# Mutating an antibody Fv against an archaeal DUF5615 protein

Our target is a DUF5615 domain-containing protein from Archaea: MAAWQFLLDENIDPKVATYLEKEELVAEHVRDTLGQGADDKDDVLPYARENGRIIVTSDVKDFGTLPSDTHTGIILLYDDTMPAYRVASALIRLVDTYPSRDEFPGREELDAWA

We start from this antibody Fv, numbered sequentially along each chain: VH: QVQLVQSGAEVKKPGASVKVSCKGSGYGSLFYSRHWVRQAPGQRLEWIGEIFPFVGETKYNQKFKGRVTLTVDISASTAYMELSSLRSEDTAVYYCARDRVRYGAIYFSIWGQGTLVTVSS VL: DVVMTQSPLSLPVTPGEPASISCRSSQSLDKGRGFSALNWYLQKPGQSPQLLIYGASNRFSGVPDRFSGSGSGTDFTLKISRVEAEDVGVYYCMQSLQDPPTFGQGTKVEIK

In silico complex, binder last:
């Protein structure tokens, strides 16, 4: 399976995971994995760290300044009106940019690939 | 491996239409825009338009507005460019290309082999 | 449309010599943060164009390090530090800041 493993936060359209799976990228949505009402600090972040997931979120305020030792990757979506297929396209393009996940810098603005 | 494979050369009369295909394969084929660019003999490259295959969204160069139609067959991973009301100055090699994007700027990382369209009476 | 002007249009070179190609745009191509919406392509004889440089100075994957791009604003340069026989062809610059994307006239590089 691909080295890239995404966890889509509750503010990301679940269809994004479906589109990523068409390209055989591993993606989970918080709603499906952790259920409704999952907390960023107590649920999402620990799950992502434990499982090596890159968090995809539009919550720039809460995730944009996290220290690098608290997560295993964060991708920020600033334009939260972007259609799900465009969000997926941007993620696919981002993955295609790096030779491997090891080259991923740990935090990126998704909108740069839209 | 990512490839774009185009249909073969076409000879057309003025006033006819031509439809060129561009079959994509490999990673991301439905989620990258497919662009069309042509090159008339001795002329610079000229961008025609783009289509985003997954939803069929299009953007056209105004020079071709009303004469060009871009479409996609999602199940075949194939984009099409149809140019109507052909004139002799439409004689060119027609390329499809796949973009990459950074900060809203596009660049064409993968090109089809080109399709010669000749318009002559 | 943004007008792209290349010079020279013809560039005969001896193998091992450097080559330099200029591209000028009618409008600034700066996107900020040091990124310019300017790309360079090579079209070898009988082939499709291939990408060399994107964002004015970023070498695309697999492109030899003898190719380099520089410039900002309206003035851009592609350099080949030592021309090899496989470098012959027509070089094009392209802007993609403004719709439609537009190309320069091309610079034909050939061995003299």
């Amino acid at each position: 399976m691909a080295a890239w493993q995404f966890l889509l936060d509750e503010n990301i359209d679940p269809k994004v995971a479906t589109y990523l799976e068409k390209e055989e990228l591993v993606a989970e949505h918080v709603r499906d994995t952790l259920g409704q009402g999952a907390d960023d600090k107590d649920d999402v972040l620990p799950y992502a760290r434990e499982n090596g997931r890159i968090i995809v979120t539009s919550d720039v305020k809460d995730f944009g300044t996290l220290p690098s030792d608290t997560h295993t990757g964060i991708i920020l979506l600033y334009d939260d009106t972007m259609p799900a297929y465009r969000v997926a396209s941007a993620l696919i393009r981002l993955v295609d940019t790096y030779p491997s996940r090891d080259e991923f810098p740990g935090r990126e603005e998704l909108d740069a690939w839209a | 491996q990512v490839q774009l494979v185009q249909s073969g050369a076409e000879v057309k009369k003025p006033g006819a239409s031509v439809k060129v295909s561009c079959k994509g394969s490999g990673y991301g084929s439905l989620f990258y825009s497919r662009h069309w660019v042509r090159q008339a003999p001795g002329q610079r490259l000229e961008w025609i338009g783009e289509i985003f295959p997954f939803v069929g969204e299009t953007k056209y160069n105004q020079k071709f507005k009303g004469r060009v139609t871009l479409t996609v067959d999602i199940s075949a991973s194939t984009a099409y460019m149809e140019l109507s009301s052909l004139r002799s100055e439409d004689t060119a090699v027609y390329y499809c290309a796949r973009d990459r994007v950074r900060y809203g700027a596009i660049y064409f990382s993968i090109w089809g082999q080109g399709t010669l369209v000749t318009v002559s009476s | 449309d943004v007008v792209m002007t290349q010079s020279p249009l013809s560039l005969p070179v001896t193998p091992g010599e450097p080559a330099s190609i200029s591209c000028r745009s009618s409008q600034s191509l700066d996107k900020g943060r040091g990124f310019s919406a300017l790309n360079w392509y090579l079209q070898k004889p009988g082939q499709s164009p291939q990408l060399l440089i994107y964002g004015a100075s970023n070498r695309f994957s697999g492109v030899p390090d003898r190719f380099s791009g520089s410039g900002s604003g309206t003035d851009f340069t592609l350099k080949i530090s030592r021309v090899e026989a496989e470098d012959v062809g027509v070089y094009y610059c392209m802007q993609s800041l403004q719709d439609p994307p537009t190309f320069g006239q091309g610079t034909k590089v050939e061995i003299k």

Every structure and binding effect here is computed, not measured.

## Heavy-chain Leu30Asn, Tyr32His and Phe54Met

Heavy-chain Leu30 grazes target Glu23. Tyr32 lies against target Arg93 and hydrogen-bonds to Asp96, while Phe54 rests on target Tyr19, Lys22 and Tyr85.

Replacing them is predicted to be highly deleterious. No reliable pose emerges, so we cannot tell which mutation is responsible.

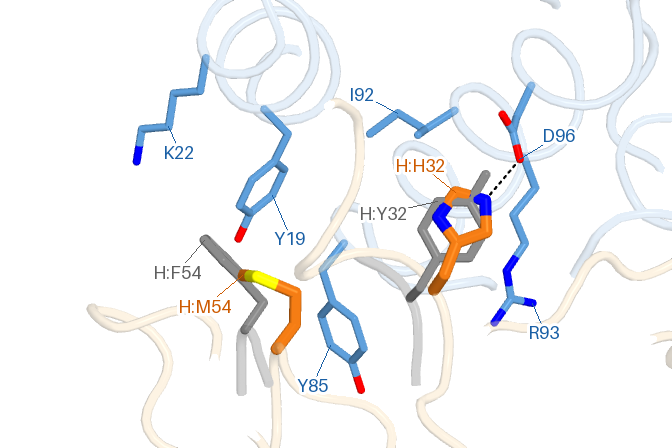
Heavy-chain Tyr32His and Phe54Met, old side chains gray and new ones orange, with target residues including Tyr85 and Asp96 in blue. In every panel, a dashed line is a polar contact in that particular model; the discussion ignores those that don't recur across predictions.

## Heavy-chain Tyr32Arg, Phe54Val and Arg98Lys

The same aromatic rings go, along with heavy-chain Arg98, which forms a salt bridge with target Asp96.

This mutant ranks far worse than the start and cannot be placed confidently. Perhaps arginine is unwelcome beside target Arg93, or valine is too small to replace a ring.

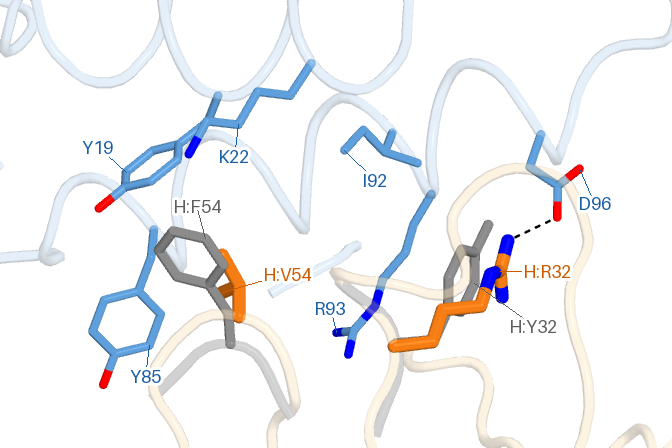
Heavy-chain Tyr32Arg and Phe54Val with target Tyr19, Tyr85, Arg93 and Asp96.

## Heavy-chain Phe31Tyr and Glu57Ile

Heavy-chain Phe31 nestles among target Tyr19, Lys22, Glu23, Ser89 and Ile92. Glu57 hydrogen-bonds to target Tyr85 and pairs with Arg86.

The calculation strongly disfavors these mutations and leaves the pose uncertain. The surrounded ring may have no room for a hydroxyl, though isoleucine also removes a charge.

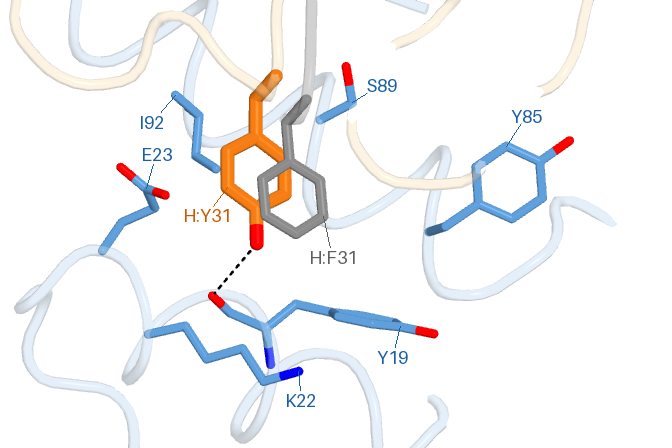
Heavy-chain Phe31Tyr among target Tyr19, Glu23, Ser89 and Ile92.

## Heavy-chain Tyr32Phe and light-chain Arg33Tyr

Now we remove the hydroxyl from heavy-chain Tyr32, a partner of target Asp96, and replace light-chain Arg33, which has no stable contact.

The pair is predicted to be neutral, so we keep the starting design. Phe32 sits against target Ile92, Arg93 and Asp96, and light-chain Tyr33 brushes target Glu109. The lost hydrogen bond to Asp96 appears dispensable.

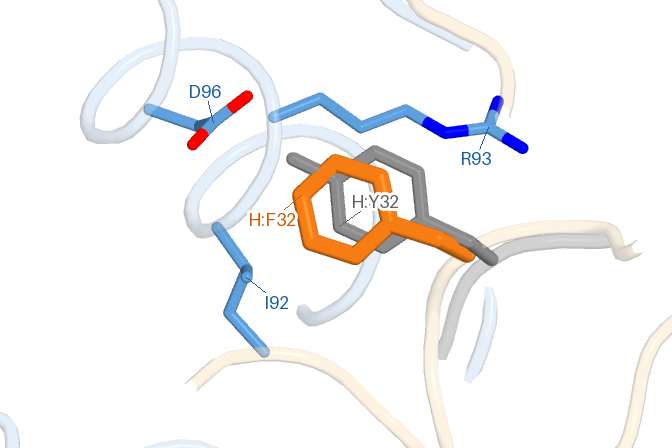
Heavy-chain Tyr32Phe beside target Ile92, Arg93 and Asp96.

## Heavy-chain Phe54Tyr and Asp99Glu

Heavy-chain Phe54, against target Tyr19, Lys22 and Tyr85, gains a hydroxyl. Asp99, salt-bridged to target Arg93, grows by a carbon.

Together they are predicted to be severely damaging, with no trustworthy pose. Every mutant replacing Phe54 has lost its pose, hinting that this ring matters, although it never changes alone.

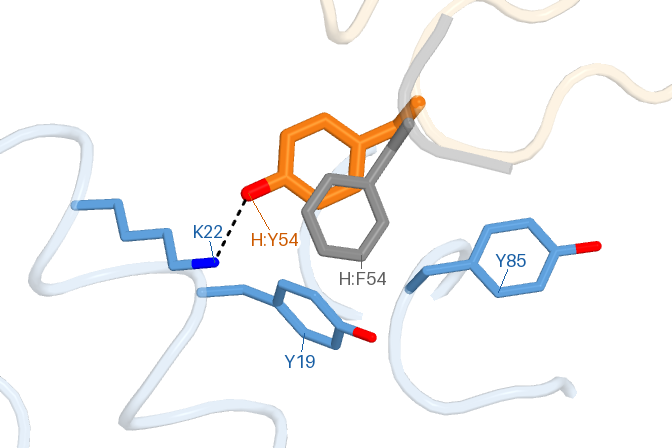
Heavy-chain Phe54Tyr beside target Tyr19, Lys22 and Tyr85.

## Heavy-chain Tyr27Thr, Arg98Ser and Arg102Tyr

Heavy-chain Tyr27 touches target Ile92 and Asp96, hydrogen-bonding to the former's backbone. Arg98 pairs with target Asp96, and Arg102 leans on target Trp113.

The mutant ranks worse. Tyr102 still meets target Trp113, but Thr27 only skims target Glu23 and Ser98 loses the salt bridge. The shortened side chains are the likelier cause.

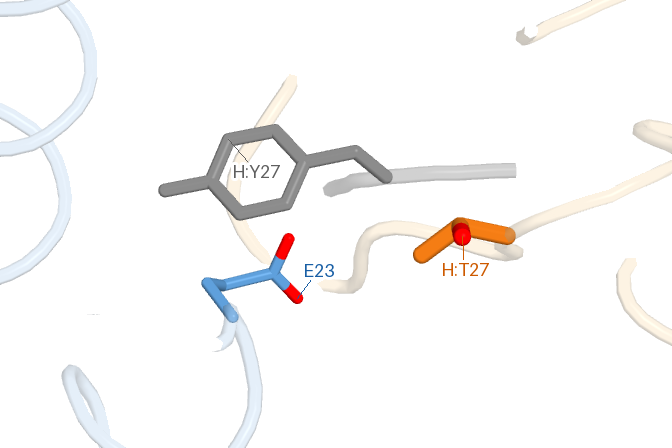
Heavy-chain Tyr27Thr near target Glu23, with the old binder overlaid on the new pose.

## Heavy-chain Arg98Tyr and Asp99Glu

These heavy-chain neighbors form salt bridges with target Asp96 and Arg93, respectively.

Changing both is disfavored by the calculation. Glu99 keeps its bridge, whereas Tyr98 makes no lasting contact and heavy-chain Tyr27 leaves target Ile92. Suspicion again falls on losing Arg98.

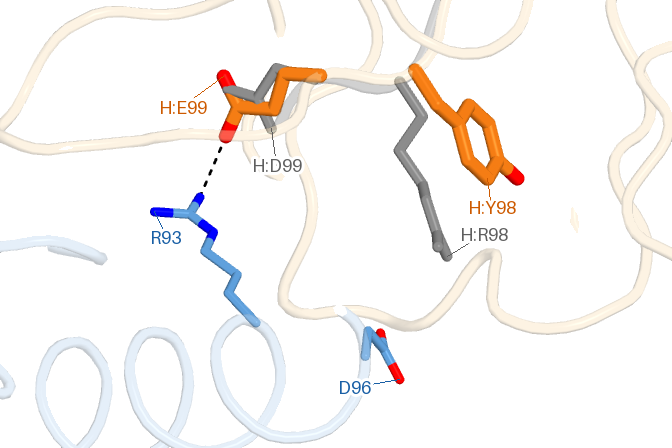
Heavy-chain Arg98Tyr and Asp99Glu with target Arg93 and Asp96.

## Heavy-chain Phe31Tyr, Tyr32Pro and Arg102Lys

The adjacent heavy-chain rings span the target from Tyr19 to Asp96, while Arg102 touches target Trp113.

This combination ranks far worse, with no dependable pose to inspect. Proline may distort the loop, and the hydroxyl at position 31 remains a suspect.

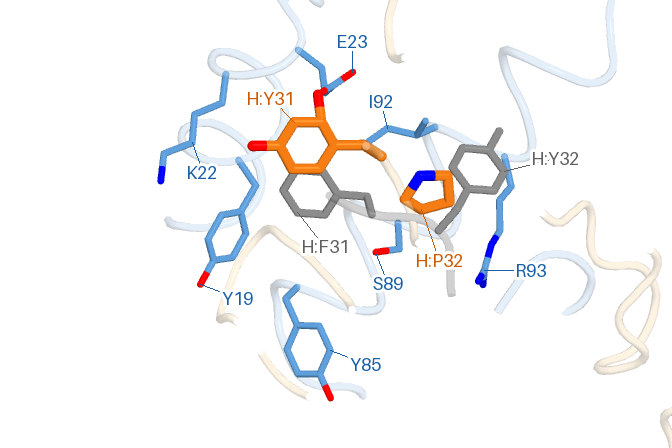
Heavy-chain Phe31Tyr and Tyr32Pro with target Tyr19, Ser89, Ile92 and Arg93.

## Heavy-chain Tyr27Val, Ser33Tyr and Arg98Gln

We return to heavy-chain Tyr27 and Arg98, both touching target Asp96, and add Ser33, which just reaches target Arg93.

The predicted effect is deleterious. Val27 settles on target Glu23, Tyr33 only grazes target Arg86 and Arg93, and Gln98 loses contact. Once more, the missing salt bridge plausibly contributes.

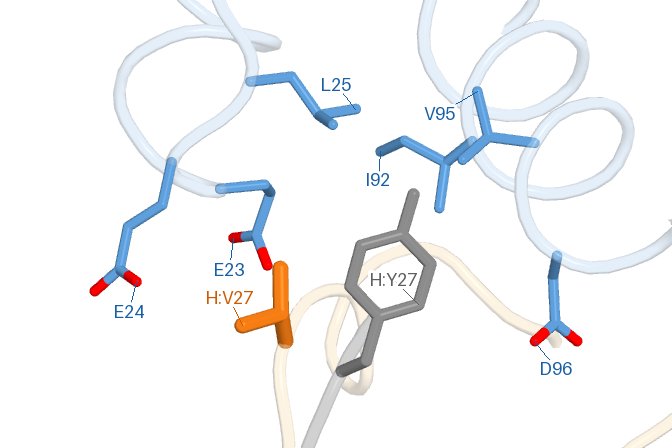
Heavy-chain Tyr27Val with target Glu23, Leu25, Ile92 and Asp96.

## Heavy-chain Tyr27Phe, Arg100His and Arg102Phe

Heavy-chain Tyr27 bonds to the backbone of target Ile92, Arg100 forms its own salt bridge with target Asp96, and Arg102 contacts target Trp113.

The mutations are predicted to be tolerated without gain, and the current lead stays. Phe27 disengages, His100 hydrogen-bonds to target Thr97 and the Arg93 backbone, and Phe102 covers target Ala112 and Trp113. Gains and losses may cancel.

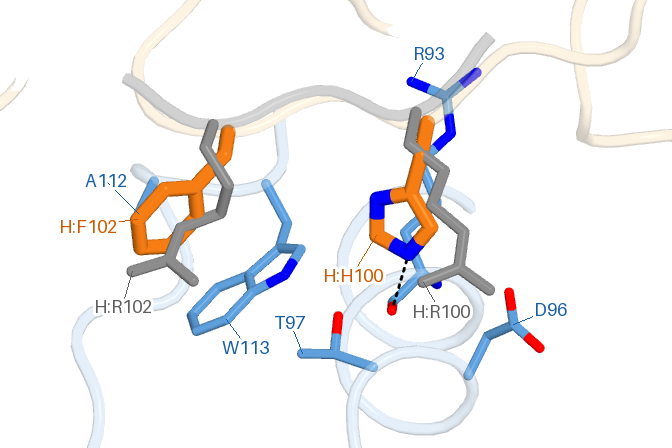
Heavy-chain Arg100His and Arg102Phe with target Arg93, Asp96, Thr97 and Trp113.

## Heavy-chain Ser33Asn and Arg100Asn

Asparagine replaces both heavy-chain Ser33, at the edge of target Arg93, and Arg100, paired with target Asp96.

This is predicted to be beneficial, and the mutant becomes the current lead. Asn33 hydrogen-bonds to target Arg93 while Asn100 lies against it. Engaging that arginine seems to outweigh the lost salt bridge, though we cannot credit either mutation alone.

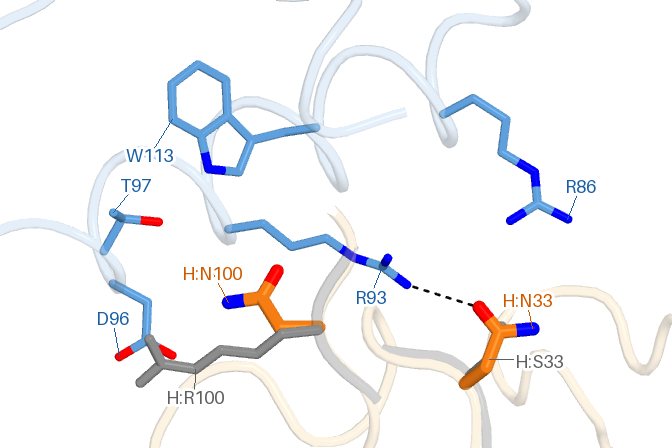
Heavy-chain Ser33Asn and Arg100Asn around target Arg93 and Asp96.

## Heavy-chain Ser29Ile, Pro53Leu and Val55Asp

Heavy-chain Ser29 brushes target Glu23, Pro53 has no regular partner, and Val55 rests on target Tyr85.

The calculation favors this mutant, so we carry all its mutations forward. Asp55 hydrogen-bonds to target Tyr85 and forms a salt bridge with Arg86, while Ile29 and Leu53 add no contacts. The charge pairing is a plausible explanation, but the loops may also adjust: heavy-chain Tyr27 moves from target Ile92 to Glu24.

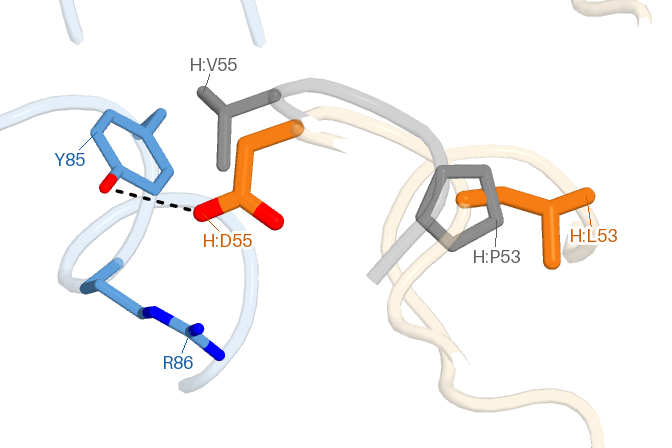
Heavy-chain Val55Asp and Pro53Leu with target Tyr85 and Arg86.

## Heavy-chain Phe52Asp and Asn100Gln

Heavy-chain Phe52 lies across target Tyr85, Arg86 and Ser89. Asn100 touches target Arg93 and now hydrogen-bonds to its backbone.

Against the current lead, this ranks far worse. The pose shifts, leaving Asp52 scarcely reaching target Arg86 and Gln100 scarcely reaching target Asp96. A complementary charge probably cannot replace the ring's packing, and glutamine may be too long.

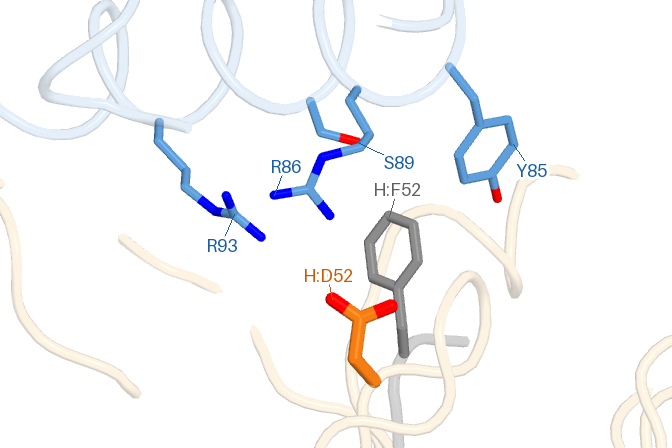
Heavy-chain Phe52Asp with target Tyr85, Arg86 and Ser89.

## Heavy-chain Tyr27His, Phe31Ile and Val101Ile

Heavy-chain Tyr27 contacts target Glu23 and Glu24, Phe31 sits between target Tyr19 and Ile92, and Val101 touches target Arg93 and Trp113.

The predicted damage is large. His27 and Ile101 preserve their contacts, but Ile31, while holding target Ser89 and Ile92, loses Tyr19, Lys22 and Glu23. Phenylalanine's reach across both helices is probably what we are missing.

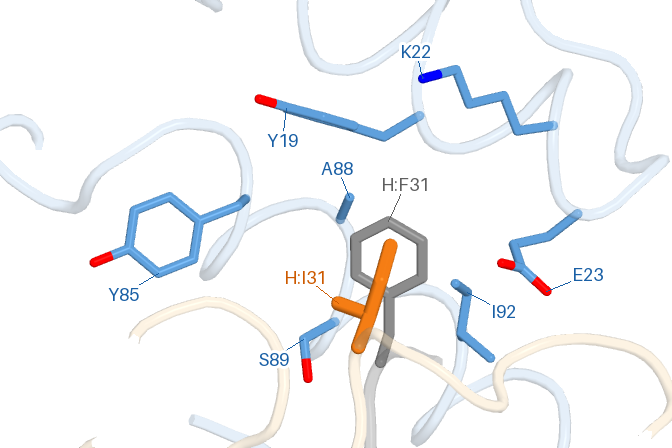
Heavy-chain Phe31Ile among target Tyr19, Ala88, Ser89 and Ile92.

## Heavy-chain Tyr27Arg and Glu57Trp

Heavy-chain Tyr27 hydrogen-bonds to target Glu24, and Glu57 pairs with target Arg86.

The mutant ranks about level with the current lead, which we keep. Arg27 lies along target Glu23 and Leu25, while Trp57 finds no stable partner. Heavy-chain Asp55 may make the lost salt bridge redundant.

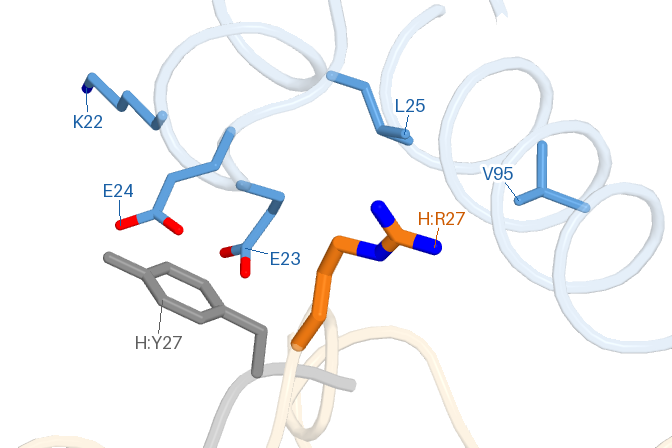
Heavy-chain Tyr27Arg near target Glu23, Glu24 and Leu25.

## Heavy-chain Leu30Tyr, Asn33Asp and Asn100Asp

Heavy-chain Leu30 skims target Lys22 and Glu23, and both asparagines hydrogen-bond to target Arg93.

These mutations are strongly disfavored by the calculation. Tyr30 stays peripheral and Asp33 gains a salt bridge with target Arg93, but Asp100 lands near target Asp96. Repulsion between those acids likely dominates.

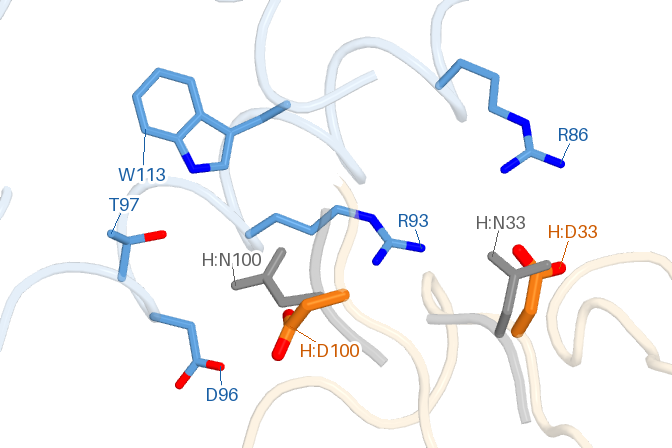
Heavy-chain Asn33Asp and Asn100Asp with target Arg93, Asp96 and Thr97.

## Heavy-chain Tyr32Phe, Arg102Tyr and Tyr107Trp

Heavy-chain Tyr32 hydrogen-bonds to target Asp96, Arg102 touches target Trp113 and now pairs with Glu108, and Tyr107 grazes target Thr97.

The combination is predicted to be advantageous and becomes the current lead. Phe32 keeps its packing without the hydrogen bond, Tyr102 covers target Ala112 and Trp113, and Trp107 remains marginal. Elsewhere, heavy-chain Phe31 gains a backbone hydrogen bond to target Arg93. Improved aromatic packing may explain the result, but no mutation is isolated.

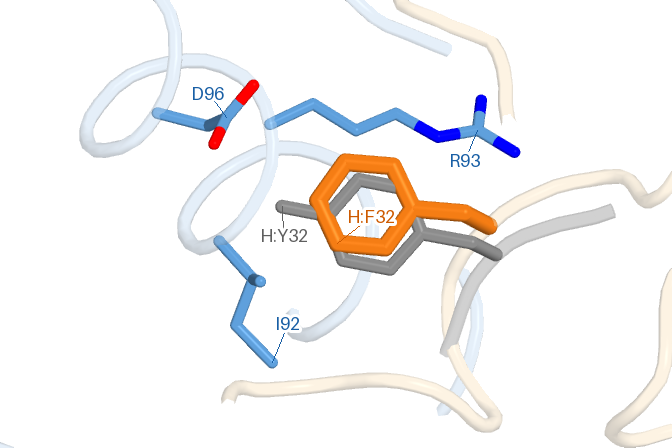
Heavy-chain Tyr32Phe against target Ile92, Arg93 and Asp96.

## The mutations carried forward

That mutant is our overall best, ranking far better than the start. It carries heavy-chain Ser29Ile, Tyr32Phe, Ser33Asn, Pro53Leu, Val55Asp, Arg100Asn, Arg102Tyr and Tyr107Trp, and its interface is confidently predicted.

Here is its sequence: VH: QVQLVQSGAEVKKPGASVKVSCKGSGYGILFFNRHWVRQAPGQRLEWIGEIFLFDGETKYNQKFKGRVTLTVDISASTAYMELSSLRSEDTAVYYCARDNVYYGAIWFSIWGQGTLVTVSS VL: DVVMTQSPLSLPVTPGEPASISCRSSQSLDKGRGFSALNWYLQKPGQSPQLLIYGASNRFSGVPDRFSGSGSGTDFTLKISRVEAEDVGVYYCMQSLQDPPTFGQGTKVEIK

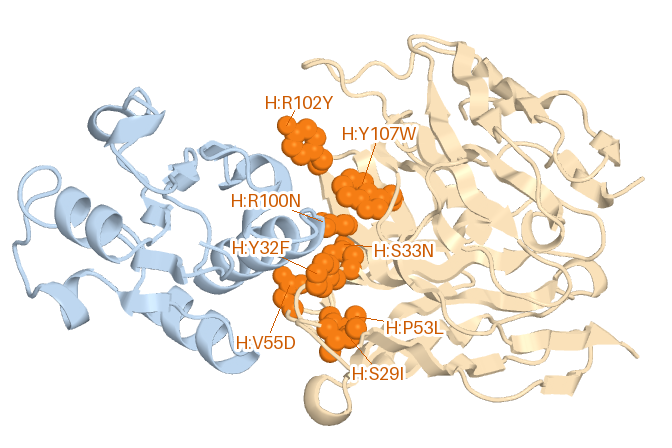
The final complex, target pale blue and binder pale orange, with side chains that differ from the start as orange spheres.

So what does this target want? Our mutations always come in groups, so the answer is an inference. The predictions favor phenylalanines at heavy-chain 31, 52 and 54, covering the helical surface around target Tyr19, Tyr85 and Ser89. They also favor a ring at heavy-chain 32 over target Ile92 and Arg93, and accept one at 102 beside target Trp113.

Around those rings, they favor matched polar partners on the heavy chain: Asp55 for target Arg86, Arg98 for target Asp96, and neutral asparagines at 33 and 100 for target Arg93. Heavy-chain 27 looks more forgiving, as does 57 once Asp55 is present.

They disfavor shrinking or hydroxylating the phenylalanines at 31 and 54, swapping the ring at 52 for an acid, giving up Arg98, and placing negative charge beside target Asp96.